# Editing a minibinder against NAD(P) transhydrogenase subunit beta

The target is bacterial NAD(P) transhydrogenase subunit beta.

Target sequence: MPEDAALILGYAQSVIFVPGYGLAVAQAQHQVRELADLLKIKGITVKYAIHPVAGRMPGHMNVLLAEANVPYDELKDLDEINGEFSSTDVAVVIGANDVTNPSARNDKSSPIYGMPILNVDQAQSVIMMKRSMSSGFAGVQNELFFLEKTQMLFGDAKNSVEKIVGEIKDL

Starting binder sequence: MRLLLRLLRRKARDPDPFVRRAARSYLGWVQYRQGDPETRMTVEQLRPLVLEIADHFGDVDPAEVEAILRDVERQ

In silico complex, binder last:
Amino acid sequence: MPEDAALILGYAQSVIFVPGYGLAVAQAQHQVRELADLLKIKGITVKYAIHPVAGRMPGHMNVLLAEANVPYDELKDLDEINGEFSSTDVAVVIGANDVTNPSARNDKSSPIYGMPILNVDQAQSVIMMKRSMSSGFAGVQNELFFLEKTQMLFGDAKNSVEKIVGEIKDL
Amino acid sequence: MRLLLRLLRRKARDPDPFVRRAARSYLGWVQYRQGDPETRMTVEQLRPLVLEIADHFGDVDPAEVEAILRDVERQ
């Protein structure tokens, strides 16, 4: 629920946003920047983890976040950020799927085995925004969905982020 | 498999740094899988991967995609 996500985020010390194609579909980049600004006002560290193949074209998430005026120094590529997830309070996944799936590291039988991924599963809490339980290009379920620390927010990402922003303002 | 690696190596030298980063990610993944018989991708796994890679770059000639698919199927 957005209320629970707002509590988790509002009391975090560090947050990494993980955008994917679903952010572009929802056109939620401006709402995500607004949420990030509110968190930073509260003294919370914010970074964005950009996987090189996230989206439908190279650099898709970089261009989208630049349109929302996200500060350039907060955009981190996979190699810059992957070591930080284990010391991060909250990872917020917005419309990304296969690029976050631990099966790529752990399951030799997985179609995505060996794909470099963002280590979202190492964060203390995970908020995952998705329209439905549908699988990514590989046709496999994302193991992140089933972790106890993962809070799923189904529906339109723009709407979910707007609700979280409203809830955080009331904290 | 030879033609897929040729495509990825070409993209890894693209002037656009975003294209280069994506290409290096796919290239590393393919080389990792194909370098070990226990993880080697089957044709059934390679075919959707070729289509995903071509779609992601968006500017790969359909004739080249078809040639890559035929090359993969001859493995």
């Amino acid at each position: 629920m957005p209320e629970d996500a707002a509590l988790i985020l509002g009391y975090a010390q560090s947050v990494i946003f993980v955008p994917g194609y679903g952010l572009a579909v929802a056109q939620a980049q401006h709402q995500v920047r607004e949420l990030a600004d509110l968190l930073k006002i509260k003294g919370i560290t914010v970074k964005y983890a950009i996987h090189p193949v996230a989206g439908r074209m190279p650099g898709h998430m970089n261009v989208l976040l630049a349109e929302a005026n996200v500060p350039y120094d907060e955009l981190k590529d996979l190699d810059e950020i992957n070591g930080e997830f284990s010391s991060t309070d909250v990872a917020v996944v917005i419309g990304a799927n296969d690029v976050t799936n631990p099966s790529a590291r752990n399951d030799k039988s997985s179609p995505i085995y060996g794909m470099p991924i963002l280590n979202v599963d190492q964060a203390q809490s995970v908020i995952m925004m998705k329209r439905s339980m549908s699988s990514g290009f590989a046709g496999v379920q994302n193991e992140l969905f089933f972790l106890e620390k993962t809070q799923m927010l189904f529906g339109d990402a723009k709407n979910s982020v707007e609700k979280i922003v409203g809830e955080i303002k009331d904290l | 498999m030879r033609l897929l690696l040729r495509l990825l190596r070409r993209k890894a030298r693209d002037p656009d740094p975003f294209v280069r980063r994506a290409a290096r990610s796919y290239l590393g993944w393919v080389q990792y899988r194909q370098g070990d018989p226990e993880t080697r991708m089957t044709v059934e796994q390679l075919r959707p991967l070729v289509l995903e890679i071509a779609d992601h770059f968006g500017d790969v000639d359909p004739a080249e995609v078809e040639a890559i698919l035929r090359d993969v199927e001859r493995q």

Every structure here, and the effect of every edit, comes from computational prediction rather than measurement.

Step 1. Tyr32Arg, in the binder's second helix, is a predicted gain for binding. The tyrosine hydrogen-bonds to the target's Tyr113 and rests against both Tyr113 and Gly114. Arginine gives up Tyr113 and hydrogen-bonds to the backbone of Gly114, while the binder's Thr39 picks up a contact with the target's Lys108. A long, flexible hydrogen-bond donor may be better suited to reaching this loop's backbone. The edit is kept, giving a new best design so far.

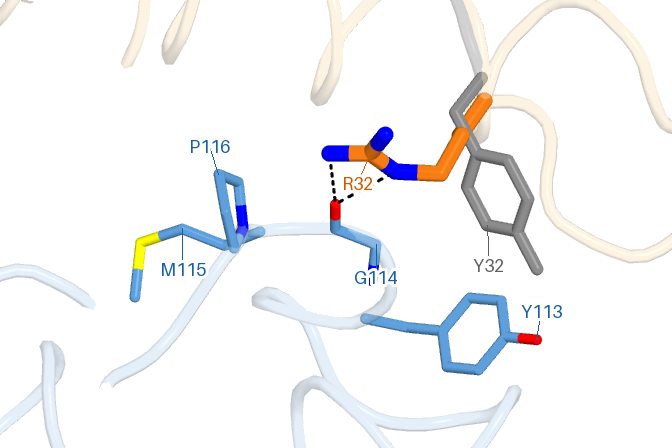
Tyr32Arg beside target residues Tyr113 to Pro116, with the old side chain in gray, the new one in orange and the target's residues in blue. Each close-up shows one of several predicted models, with close polar atoms joined by dashes; the text follows the consensus of the predictions, so the two can differ.

Step 2. If Leu49Val is introduced into the binder's third helix, binding is expected to stay about the same. Leucine only grazes the target's Phe137, whereas valine sits against it. Both are greasy side chains that suit an aromatic neighbor, and the fuller contact brings no evident benefit. Leu49 stays.

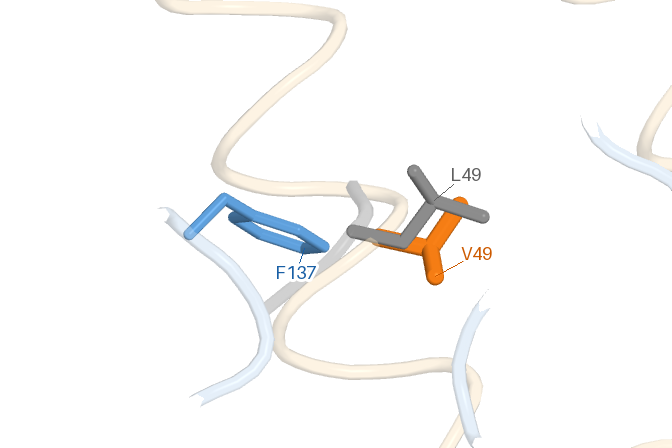
Leu49Val shown with the target's Phe137.

Step 3. The short version for Ser25Asp: much worse predicted binding. Serine, in the second helix, touches the target's Pro52, and aspartate extends that contact to Val53 and Pro116. All three are nonpolar, so the probable trouble is a negative charge partly stripped of water with nothing to pair with. Touching more of the target is little use when the chemistry is mismatched, and the edit is dropped.

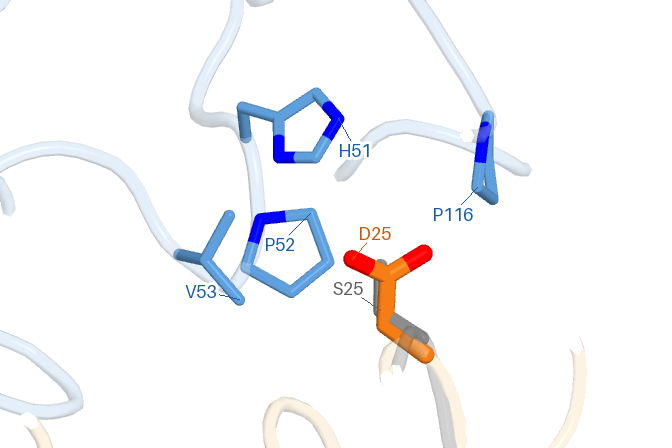
Ser25Asp among the target's His51, Pro52, Val53 and Pro116.

Step 4. Between the best design so far and the Arg33Val variant, the better predicted binder is the existing design, by a wide margin. From the second helix, Arg33 lies against the target's Tyr113 and hydrogen-bonds to the backbone of Ser110, Pro111 and Tyr113. Valine's short side chain can form no such bonds, which plausibly removes an anchor. The variant cannot be placed reliably on the target, so its own contacts are unknown. Arg33 stays.

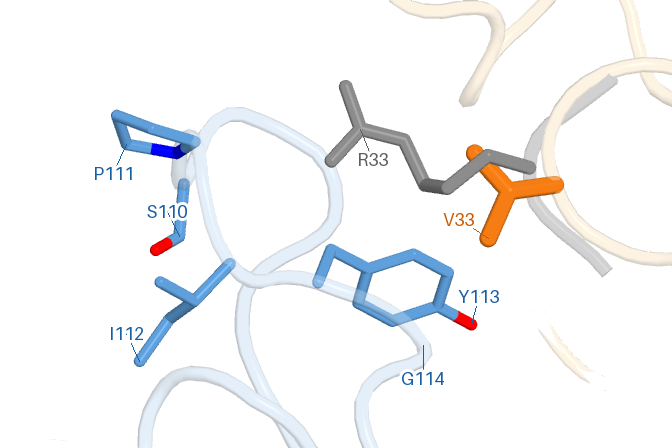
Arg33Val, with the variant overlaid on the earlier design's pose, beside target residues Ser110 to Gly114.

Step 5. If I had to sum up the prediction for Ser25Leu in a word, it'd be "better." Where serine reaches only the target's Pro52, leucine meets His51, Pro52, Val53 and Pro116. It covers much the same ground as aspartate did, but with a hydrocarbon side chain that likely fills this mostly nonpolar patch without the cost of burying a charge. Leu25 joins Arg32 in the best design so far.

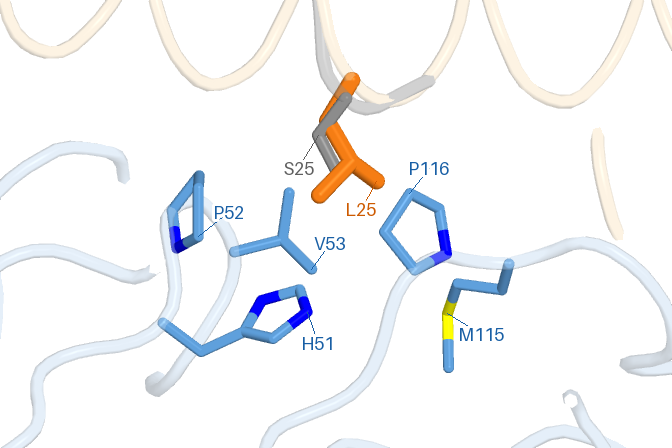
Ser25Leu among the target's His51, Pro52, Val53, Met115 and Pro116.

Step 6. Per the model, Tyr26His probably lowers predicted affinity for the target. Either ring touches the target's Val53 from the second helix, but with histidine in place, the binder's neighboring Leu25 loses its own contact with Val53. The smaller, more polar ring may cover the valine less well and disturb the fit next door. Tyr26 is retained.

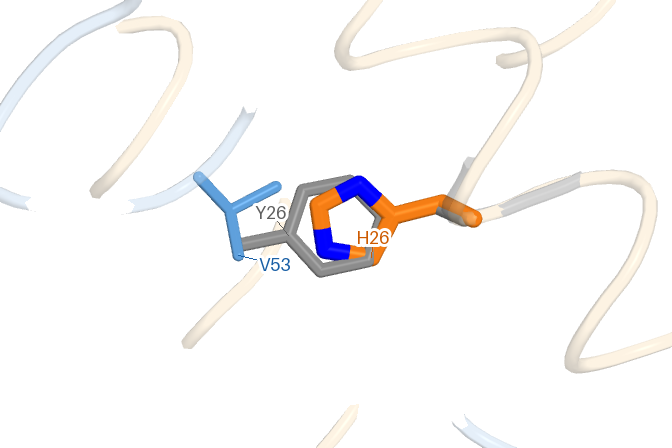
Tyr26His shown with the target's Val53.

Step 7. His56Tyr, in the third helix, is predicted to be binding-neutral. Histidine nestles against the target's Val53, Met57 and Pro58. Tyrosine keeps those contacts, adds the target's Arg56, and hydrogen-bonds to the backbone of Pro52, Ala54 and Met57. The richer contacts don't explain the flat result, though new hydrogen bonds often do little more than replace bonds to water. The binder keeps His56.

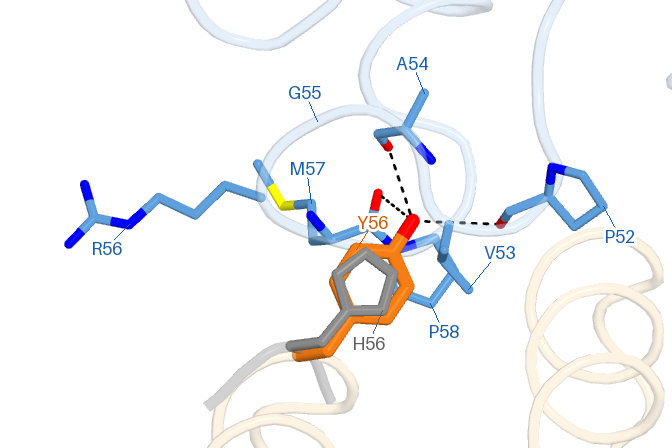
His56Tyr alongside target residues Pro52 to Pro58.

Step 8. If Phe57Trp goes into the binder's third helix, binding is expected to weaken. Phenylalanine rests on the target's Pro58, a common pairing of an aromatic face with a proline ring. Tryptophan does the same and reaches nothing new, while the binder's Leu25 loses touch with the target's Val53. The extra bulk may nudge the binder out of its close fit, and the edit is discarded.

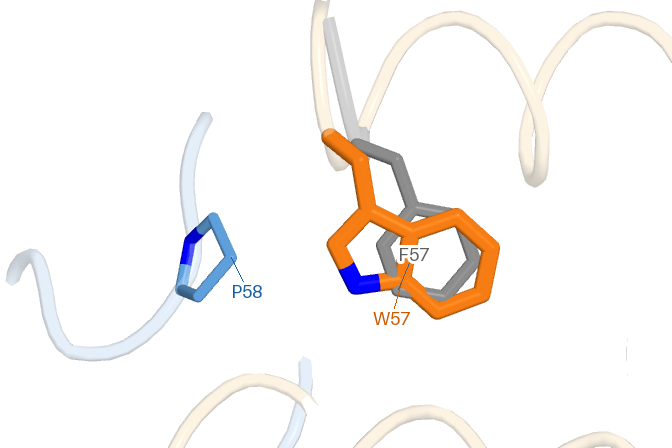
Phe57Trp shown with the target's Pro58.

Step 9. The short version for Trp29Met: binding is predicted to be far weaker. In the second helix, tryptophan lies against the target's Ile112, Gly114 and Met115 and hydrogen-bonds to the backbone of Tyr113. Methionine holds on to only Gly114 and Met115, and the binder's Arg33 no longer rests against Tyr113. Being hydrophobic appears insufficient here, since tryptophan offers both a broad, flat surface and a ring NH that can donate a hydrogen bond. Trp29 stays.

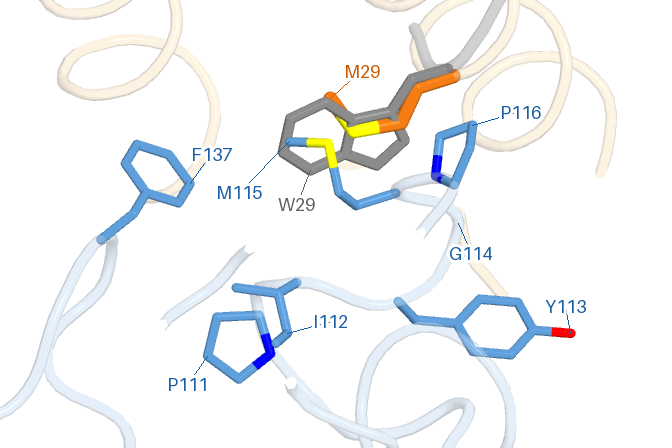
Trp29Met with target residues Pro111 to Pro116 and Phe137.

Step 10. Of the best design so far and the Glu38Ser variant, neither is predicted to be the better binder. Glu38, in a binder loop, forms a salt bridge with the target's Lys108, and serine makes no consistent contact with the target at all. Charge pairs between flexible loops often add little because water competes for both partners, which may be the case here. With nothing gained, Glu38 remains.

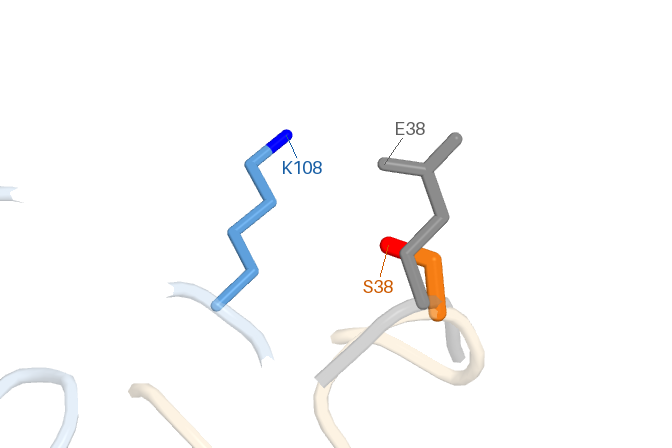
Glu38Ser shown with the target's Lys108.

Step 11. In a word, the forecast for Phe18Tyr is "neutral." Both rings, set in the second helix, lie across the target's Pro58, Gly59 and Asn62. The added hydroxyl finds no hydrogen-bond partner on the target and seems to be simply tolerated, while the ring does the same job as before. The design keeps Phe18.

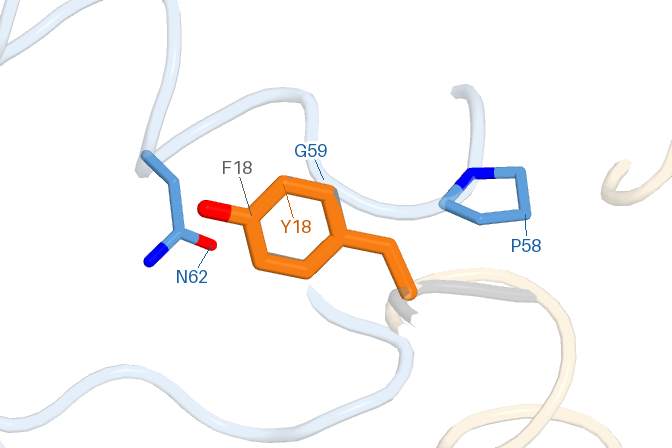
Phe18Tyr beside the target's Pro58, Gly59 and Asn62.

Step 12. Per the model, Trp29Ile is expected to lower affinity a great deal. The variant has no dependable placement on the target, so there are no new contacts to compare with tryptophan's hold on the loop from Ile112 to Met115. Like methionine, isoleucine lacks both the wide ring and the hydrogen-bond donor. The two results suggest that tryptophan is an anchor, without separating which feature matters more. The edit is dropped.

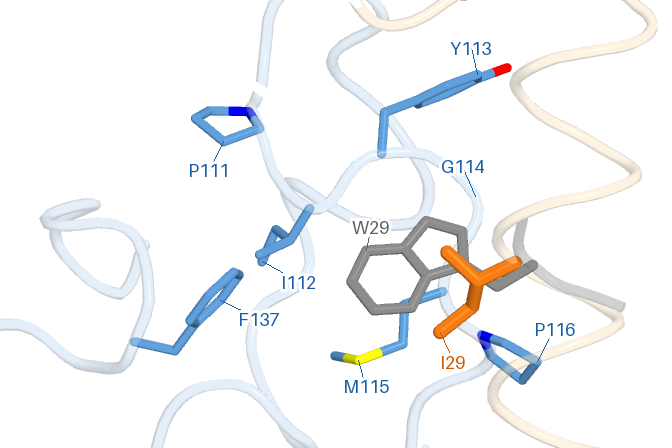
Trp29Ile, with the variant overlaid on the earlier design's pose, next to target residues Pro111 to Pro116 and Phe137.

Step 13. Phe18Leu is a predicted loss for binding. Leucine touches the same target residues as phenylalanine, namely Pro58, Gly59 and Asn62, so the contacts alone don't account for the drop. Since tyrosine was tolerated, a reasonable inference is that a flat ring covers this proline and glycine surface better than a branched side chain can. Phe18 stays.

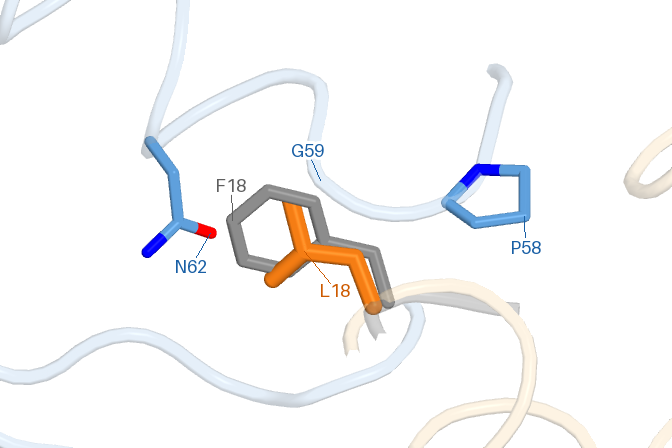
Phe18Leu beside the target's Pro58, Gly59 and Asn62.

Step 14. If Arg33Leu is introduced, binding is expected to weaken sharply. Leucine still leans on the target's Tyr113, but the hydrogen bonds that arginine makes in this design, to the backbone of Pro111 and Tyr113, are gone. The binder's Thr39 also loses contact with the target's Lys108. Together with the valine result, this points to arginine's polar tip as the part a hydrophobic residue cannot replace. Arg33 is retained.

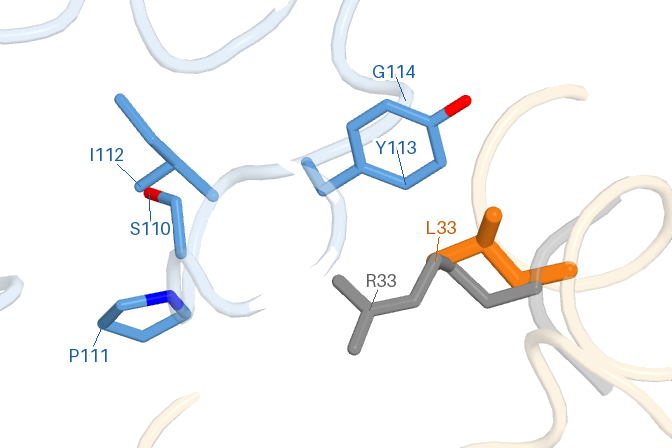
Arg33Leu beside target residues Ser110 to Gly114.

Step 15. The short version for Leu25Tyr: a large predicted drop in binding. Tyrosine keeps leucine's contacts with the target's His51, Pro52, Val53 and Pro116 and adds Met115, while the binder's Arg32 gains a contact with Pro116. Nothing in those additions explains the decline. The long, rigid ring may be too big for the site, or its hydroxyl may land in nonpolar surroundings. Leu25 stays.

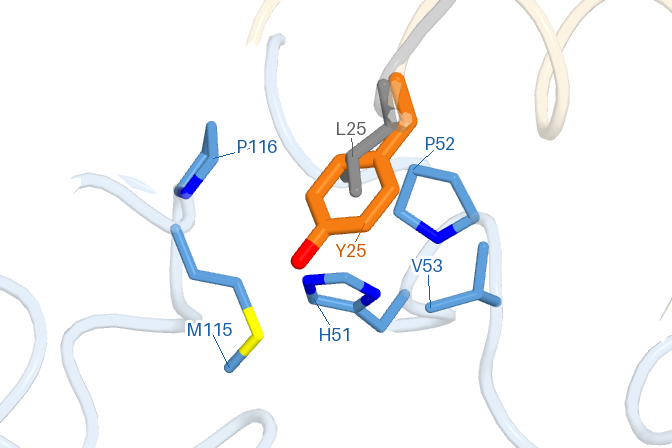
Leu25Tyr among the target's His51, Pro52, Val53, Met115 and Pro116.

Step 16. Between the best design so far and the Leu25Gln variant, the existing design is by far the better predicted binder. Glutamine touches the target's Pro52 and Pro116 but lets go of His51 and Val53. It is close to leucine in size, yet its amide finds no hydrogen bond on the target. Taken with serine, aspartate and tyrosine, this suggests the site favors a side chain that is both medium-sized and nonpolar. The edit is discarded.

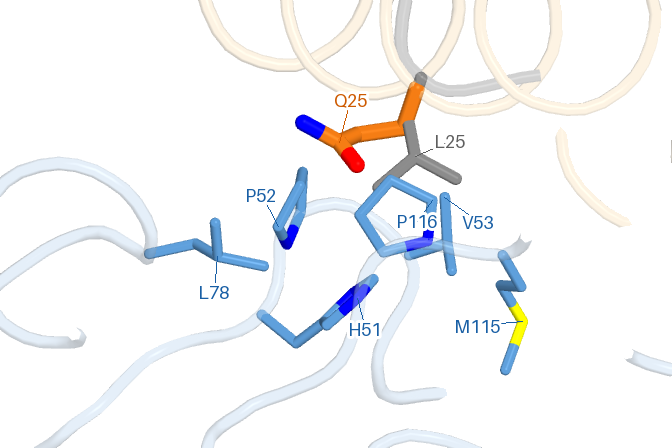
Leu25Gln among the target's His51, Pro52, Val53, Leu78, Met115 and Pro116.

Step 17. My one-word summary of the prediction for Glu52Arg is "better." In the third helix, glutamate and arginine both lie against the target's Phe137. The new contacts appear farther along that helix, where the binder's Asp55 forms a salt bridge with the target's Arg56 and the binder's His56 hydrogen-bonds to that same residue's backbone. A positive side chain may suit the aromatic ring better, or the charge reversal may let the helix settle differently. The edit is kept.

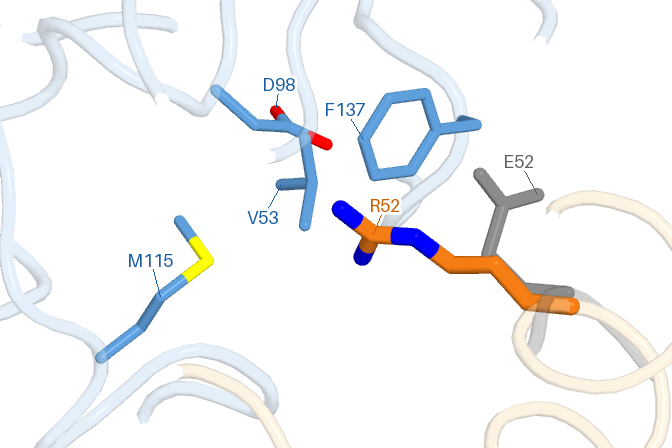
Glu52Arg with the target's Val53, Asp98, Met115 and Phe137.

The best design overall carries Tyr32Arg, Ser25Leu and Glu52Arg. It is predicted to bind far better than the starting design, and its interface is modelled with confidence.

Final binder sequence: MRLLLRLLRRKARDPDPFVRRAARLYLGWVQRRQGDPETRMTVEQLRPLVLRIADHFGDVDPAEVEAILRDVERQ

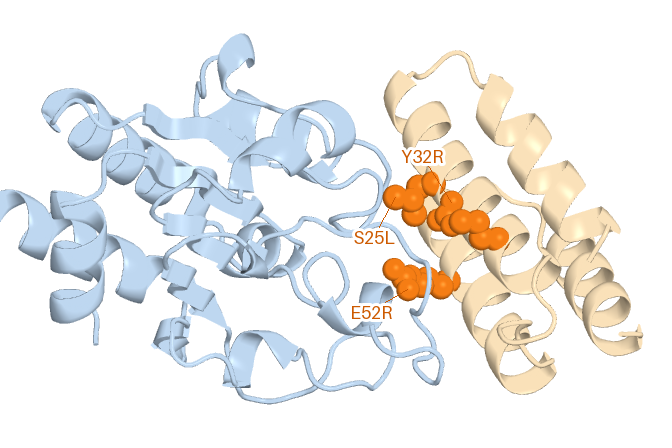
The whole final complex, with the target in pale blue, the binder in pale orange and the side chains that differ from the start as orange spheres.

So what does this target want from a binder? Along its loop from Ser110 to Met115, the predictions favor side chains that hydrogen-bond to the backbone: tryptophan at binder position 29, which also covers the loop with its ring, and arginines at 32 and 33. Trading Trp29 or Arg33 for a nonaromatic hydrophobic residue is predicted to be very costly.

Against the target's His51, Pro52, Val53 and Pro116, the predictions favor leucine at binder position 25. Serine seems too small, and aspartate, glutamine and tyrosine are all ones to avoid. Around the target's Val53 and Pro58, they favor rings of the right size: phenylalanine or tyrosine over leucine at binder position 18, tyrosine over histidine at 26, and phenylalanine over tryptophan at 57. Beside the target's Phe137, arginine is preferred to glutamate at position 52.

Other binder positions look more forgiving, with leucine or valine at 49, histidine or tyrosine at 56, and glutamate or serine at 38 faring about equally. The final model also has salt bridges from the binder's Arg21 and Asp55 to the target's Asp77 and Arg56, respectively, but no step tests either on its own. Above all, the predictions favor matching the shape and polarity of each patch, and extra contacts alone are a poor guide to that.